# Tuning a minibinder against an AbiEi antitoxin domain protein

The target is an AbiEi antitoxin C-terminal domain-containing protein from Propionibacteriaceae.

Target sequence: MSSSTFPDIPGQRGFATTQQLLKAGASVSHLQHLVRVGRRPLRTVYSRAPGPWSDADLLLAATLWAGPRSIVTGVHALHLHGFAQGHDAPPVATLLVPQTCRTRMRAAGYETLRTKRLPRAVMIQDVRAAPIERALADAMRLRQLTDHQLRGICLAALQNRRTTADRVTREIECGRPNADGGMVRAVLDYRRGAWSVPEAQLAAAVREHPTLPAMLLNPRLTTTDDKLIGKPDGFFPDAGVVVQVHSRQFHEGHDEVEGDRWASTVDRDLDYQTYGMVVVPVTPATIRDDLPRYVDRLSAVVRPRLGWQSGRVLVG

Starting binder: MVDYEDLSEEVILDLAEVYLELIKEGRYRPEDLNPSEREVLRIYDQIRDERGEEGLRELYREIYDDW

Structure prediction before any mutation:
Amino acid sequence: MSSSTFPDIPGQRGFATTQQLLKAGASVSHLQHLVRVGRRPLRTVYSRAPGPWSDADLLLAATLWAGPRSIVTGVHALHLHGFAQGHDAPPVATLLVPQTCRTRMRAAGYETLRTKRLPRAVMIQDVRAAPIERALADAMRLRQLTDHQLRGICLAALQNRRTTADRVTREIECGRPNADGGMVRAVLDYRRGAWSVPEAQLAAAVREHPTLPAMLLNPRLTTTDDKLIGKPDGFFPDAGVVVQVHSRQFHEGHDEVEGDRWASTVDRDLDYQTYGMVVVPVTPATIRDDLPRYVDRLSAVVRPRLGWQSGRVLVG
Amino acid sequence: MVDYEDLSEEVILDLAEVYLELIKEGRYRPEDLNPSEREVLRIYDQIRDERGEEGLRELYREIYDDW
Repeated sequence: MSSSTFPDIPGQRGFATTQQLLKAGASVSHLQHLVRVGRRPLRTVYSRAPGPWSDADLLLAATLWAGPRSIVTGVHALHLHGFAQGHDAPPVATLLVPQTCRTRMRAAGYETLRTKRLPRAVMIQDVRAAPIERALADAMRLRQLTDHQLRGICLAALQNRRTTADRVTREIECGRPNADGGMVRAVLDYRRGAWSVPEAQLAAAVREHPTLPAMLLNPRLTTTDDKLIGKPDGFFPDAGVVVQVHSRQFHEGHDEVEGDRWASTVDRDLDYQTYGMVVVPVTPATIRDDLPRYVDRLSAVVRPRLGWQSGRVLVG
Repeated sequence: MVDYEDLSEEVILDLAEVYLELIKEGRYRPEDLNPSEREVLRIYDQIRDERGEEGLRELYREIYDDW
């Protein structure tokens, strides 16, 4: 009854299935001994060592029970990714399996869920885990977390670059989306935060400037027949001056999406000018590093235009 | 020398799951089972008979999805 006959299978952390043990030459008496000494943590899965096992070890054992394409999802996957604060794991872990899997399997504390969209696994401590955005979406669909918890975890993952807004949005859209759900709100929080700091700094500097009038933030500009012209970052109604904060992506991101936003910004700036408004651009780097000088230049544009009136532009 | 009557239910069920899956896959023929395999499946049948259909229904779902 020696552990020397127990195979050491790479990536299985001392676990083996019944079939793997039989293939390695284990006798029925060996299996009986393993059960007797507490080395069968899960049906059809045995361990070279006695318990207790860590949570990650038991999830690994569950993937062996569920099959070679099984993938841990939901809150248990989020815990593997390091998002364990502020909530308890549910009593039953869910493992994704291919839709072609013929058996819906269940064991104490574990169950499988068939999916037509089996994700590419992320390997964590030898456990196949769903990517964060899929794990969040499954936790939402399985009602394992509240909307507040989903919002907080999703926002943290976005801010730490563990996922992207596009990936999260795609996972929301693959089910029946909840427009007011926590994952949707996290994406909105993230996008607002990425643009609000430079705009807030600019707004404060304008407010404190001795010669600039009030600047409106994100006003809705329309034609006299209520057709939308745009929602600029800042606007001086008394001068017809638009301020646009143009940021560039700092890292190797999806250039197609960023390129589309840049092109739309350029087109919008041209639209403002066709209505007699002047567009004064600024970058976040200028706001960070050269704000007093920029605001003095902005004053030089705004002050000569005071008294501007347009018969075609309304502020909503 | 193995005494199959002394095997725990866990071992019998684990072994039966492997043998029944191999039969379902066509890799085993029932007539080609060796004496050890036949004895395990005999004991499995006793457990099935004693537990009744409800007690084994979950196992059938876990092994045979299209029966």

Plausible as they may look, all structures and binding effects here are computed, not measured.

## V11I, D14E, R27V and E62Q

Together, these binder changes are predicted to weaken binding. Neither the starting design nor the mutant settles into a reliable pose, so there are no contacts to explain why. The starting design remains the template, meaning the best design so far, on which the next mutant is built.

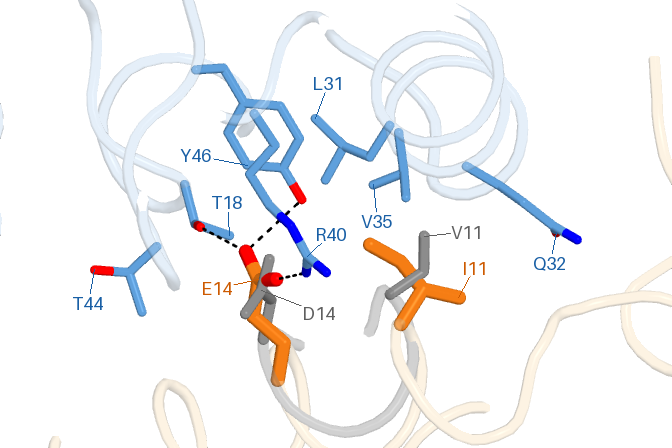
Binder changes D14E and V11I near target T18, L31, V35 and R40, with old side chains gray, new ones orange and target residues blue. Throughout, dashed lines are the polar contacts of just the one model drawn; the discussion ignores those that don't recur across predictions.

## E62W

With E62W, affinity will probably increase. The binder now takes a defined pose, with loop residue W62 resting against target M105. A broad indole suits methionine's flexible, nonpolar side chain better than a carboxylate does, which may help anchor the binder. This mutant becomes the template.

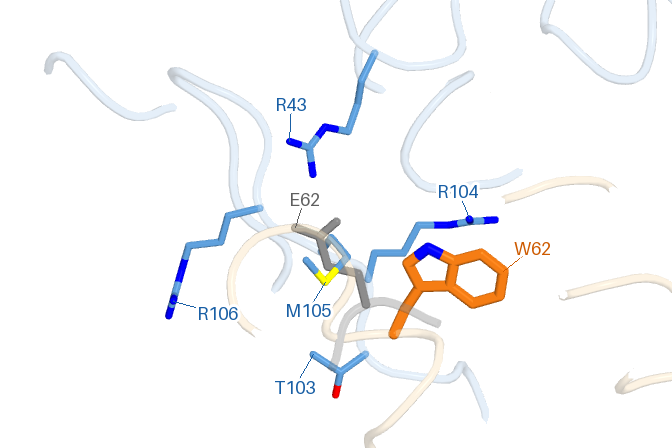
Binder change E62W with target R43, R104, M105 and R106.

## L56A

Predicted binding after L56A is about level with the template's. L56, in the binder's third helix, only grazes target M105, and alanine makes no lasting contact. That touch appears dispensable, and the template keeps L56.

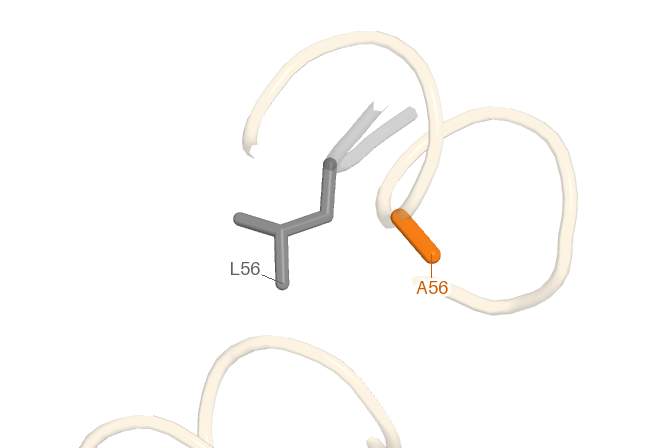
Binder change L56A, with the old binder overlaid on the new pose and no target residue near enough to draw.

## V18Q, L56Y, R57W and R61T

This set sharply weakens modelled binding. In the template, V18 on the binder's first helix nestles against target T18, Q19 and L22. Binder L56 and R57 brush target M105, while R61 leans on it, close to the like-charged target R106.

The mutant has no dependable pose and is dropped. Polar glutamine may fit poorly where valine sat, though the two new aromatics or the loss of R61 could also matter.

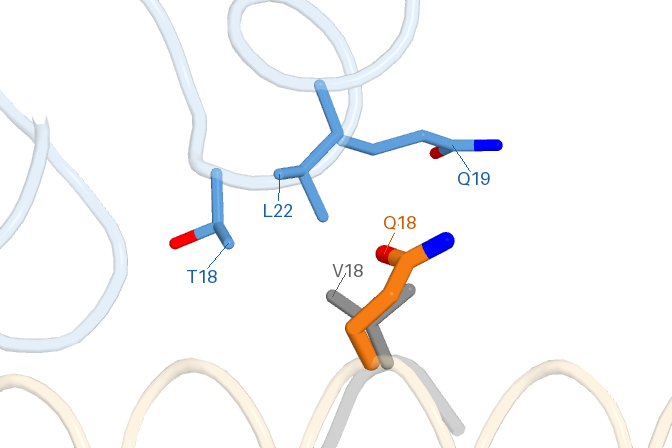
Binder change V18Q with target T18, Q19 and L22.

## V18A, S36E and Y64F

With these changes, affinity will probably fall steeply. The pose becomes uncertain, and the template stands. Binder S36 and Y64 have no stable target contacts to lose, so suspicion falls on V18A: alanine would cover less of target T18, Q19 and L22. Both V18 replacements fit a need for a medium-sized nonpolar side chain, but neither is tested alone.

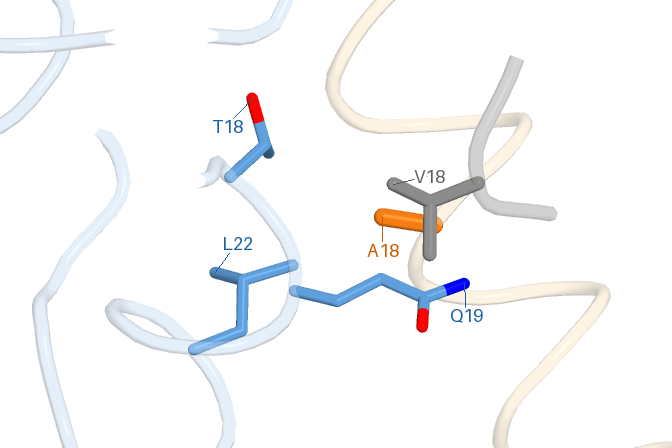
Binder change V18A with target T18, Q19 and L22.

## D14V, L15F, E17S and R61L

Computed binding for this mutant is far worse than the template's. Binder D14 normally forms a salt bridge with target R40 and hydrogen bonds to Y46 and the T44 backbone, which valine's side chain cannot do. Binder L15 lies against target L22, V28 and L31, where phenylalanine may be too bulky. E17S removes the charge that pairs with target R104, and R61L alters a contact with M105.

No clear pose survives, so blame is hard to assign. None of the changes is kept.

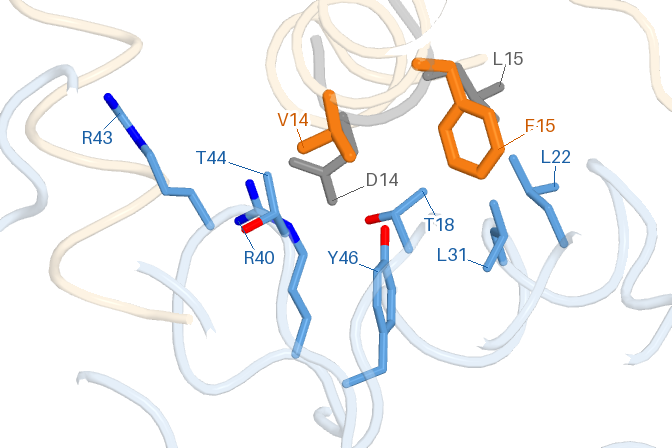
Binder changes L15F and D14V overlaid on the template's pose, with target L22, L31, R40, T44 and Y46.

## D14Y, Y64W and D65F

These changes greatly weaken predicted binding. Of the three binder residues, only D14 steadily touches the target in the template. Tyrosine lacks its charge and needs much more room between target T18, T44 and Y46. That could explain why the pose is lost, although the new loop aromatics may contribute. The template is unchanged.

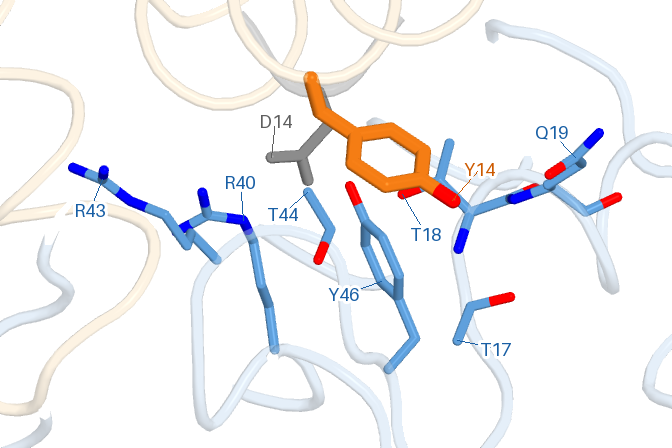
Binder change D14Y overlaid on the template's pose, with target T18, R40, T44 and Y46.

## V11M, E17K and L22F

Affinity is expected to rise with this trio, all in the binder's first helix. M11 meets the same target residues as valine did: L31, Q32 and V35. Binder L22 only skimmed target Q19, whereas F22 lies across Q19, L22 and K23. K17 gives up glutamate's contact with target T44 and its salt bridge to R104, so that pairing is evidently not essential.

The pose also shifts. Binder V2 gains contact with target V28 and S29, the backbone of binder D3 replaces S8 in hydrogen bonding to target Q32, and binder E10 stops resting on target R40. Broader nonpolar coverage is a reasonable explanation, but no change can be credited alone. All three enter the template.

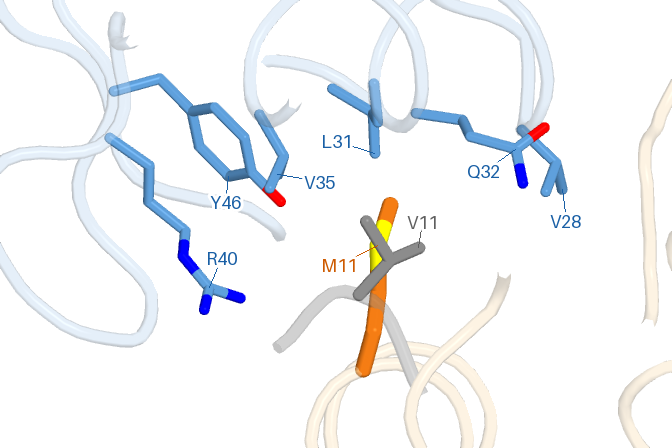
Binder change V11M with target L31, Q32 and V35.

## M1Q, L7T, L15Y and R27Y

Modelled binding here falls far below the template's. Binder M1 has little more than a touch on target S29, but L7 covers target V28 and Q32, and L15 covers L22 and V28. Threonine shrinks the L7 contact surface, while tyrosine at 15 brings bulk and a hydroxyl to a greasy patch.

R27Y removes a positive charge beside target K23, yet any benefit is hidden in a mutant with no reliable pose. It is discarded.

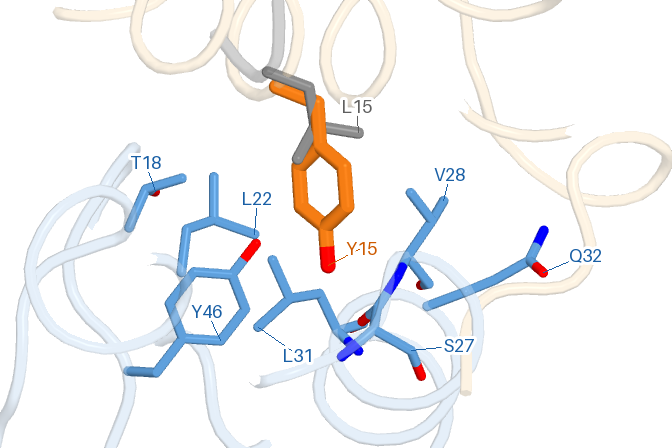
Binder change L15Y overlaid on the template's pose, with target L22, V28 and L31.

## F22Q, R27E, Y28F and W62E

This combination is predicted to weaken binding severely. It strips out the binder's F22 ring, which covers target Q19, L22 and K23, and the W62 ring on target M105. Binder Y28 makes only glancing contact with target L22, and R27E could in principle attract K23, but the pose dissolves.

Reversing the helpful E62W change is a likely contributor. The template stays.

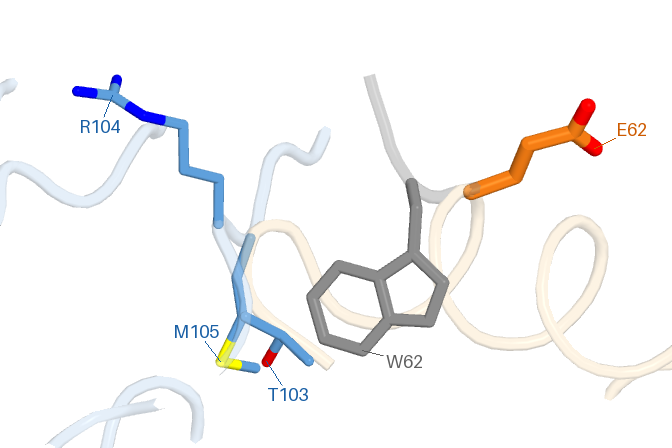
Binder change W62E overlaid on the template's pose, with target T103, R104 and M105.

## D6E, Y19F, R27K and Y64F

With these conservative changes, affinity will probably improve. Binder E6 keeps the salt bridge to target R36, K27 still rests on target K23, and position 64 still has no lasting contact. F19, in the first helix, reaches target V28 as well as L22, so shedding the hydroxyl may suit this nonpolar patch.

Elsewhere, binder D14 trades contact with target R43 for a hydrogen bond and packing with T18, and W62 gains target T44. Binder D3 loses its salt bridge to R36, and M11 loses Q32. The gain belongs to the set, and all four are carried forward.

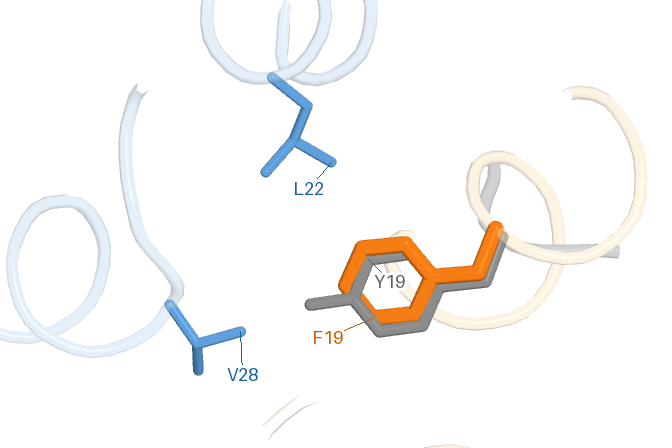
Binder change Y19F with target L22 and V28.

## S8R

Predicted binding after S8R is worse than the template's. Serine at this binder loop position has no persistent target contact, whereas arginine puts a positive charge near target R40. Repulsion is the natural reading, so S8 stays.

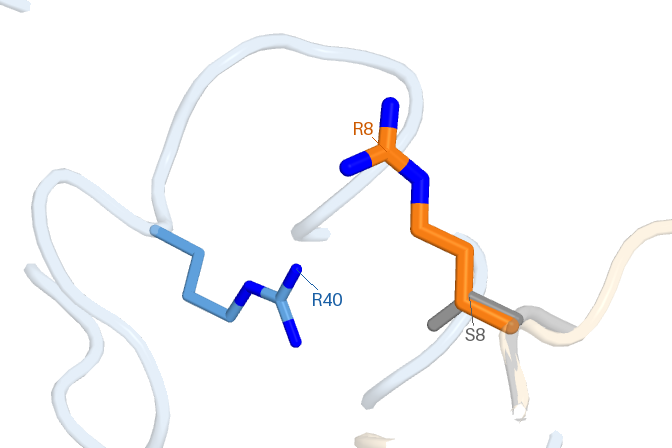
Binder change S8R with target R40.

## D14N, L15M, V18Q and F22N

These changes weaken computed binding by a wide margin. All hit the contact face of the binder's first helix: D14 against target T18 and T44, L15 against V28, and V18 and F22 against Q19 and L22. Losing an acid and making two nonpolar positions polar plausibly undermines that face. No trustworthy pose remains, and the template is retained.

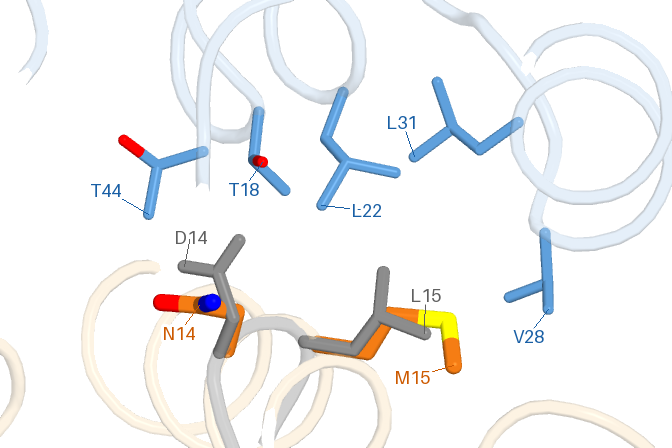
Binder changes L15M and D14N overlaid on the template's pose, with target T18, L22, V28 and T44.

## E10H, F19T, F22L and R61E

Affinity is expected to drop heavily with this set. Binder E10 forms salt bridges with target R40 and R43, which histidine cannot replace. F19T and F22L remove both rings from target L22, while binder R61 only skirts target T103, R104 and M105.

The mutant has no clear pose and is set aside. Leucine at 22 supported a pose earlier, so E10H and F19T look more suspect.

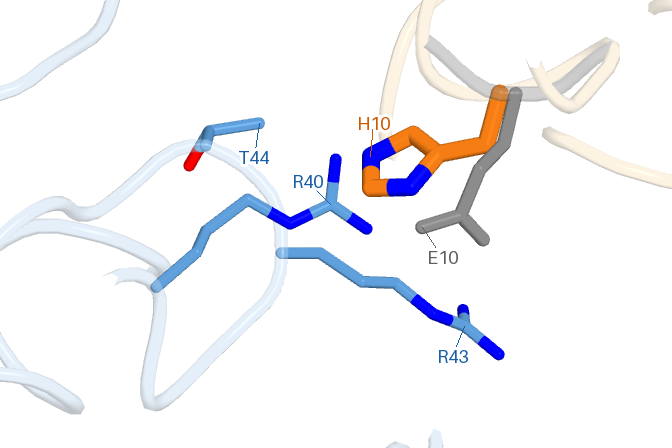
Binder change E10H overlaid on the template's pose, with target R40, R43 and T44.

## What this target wants

The best design overall: MVDYEELSEEMILDLAKVFLEFIKEGKYRPEDLNPSEREVLRIYDQIRDERGEEGLRELYRWIFDDW

It carries D6E, V11M, E17K, Y19F, L22F, R27K, E62W and Y64F. Its predicted binding is far better than the starting design's, with a confidently modelled interface.

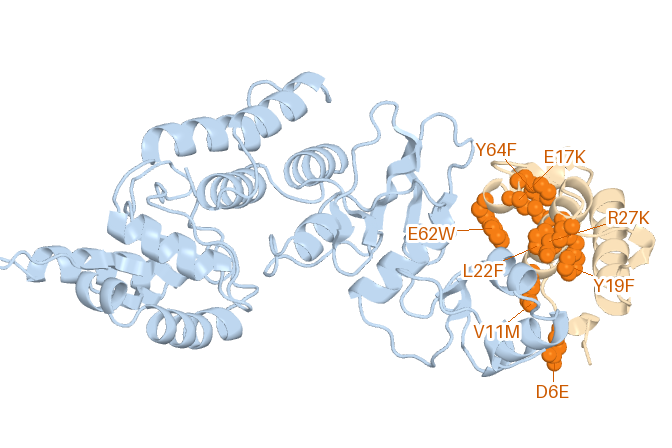
The final complex, with the target pale blue, the binder pale orange and side chains that differ from the start as orange spheres.

The predictions favor a nonpolar face on the binder's first helix: M11 against target L31 and V35, medium-sized L15 and V18 against V28 and L22 respectively, and aromatic F19 and F22 around target L22. They also favor acids along this arginine-rich site, with binder E6 pairing with target R36 and E10 with R40 and R43, plus a compact D14 hydrogen bonding to target T18.

At the binder's far end, tryptophan at 62, against target R43, T44 and M105, is the only change shown to help predicted binding on its own. Nearby, binder D65 hydrogen bonds to target T103 and the R102 backbone, while position 56 tolerates alanine.

The predictions argue against positive charge near target R40. More tentatively, since these changes come in groups, they argue against replacing binder E10 or D14, enlarging L15, shrinking V18, or putting polar side chains at 18, 19 or 22.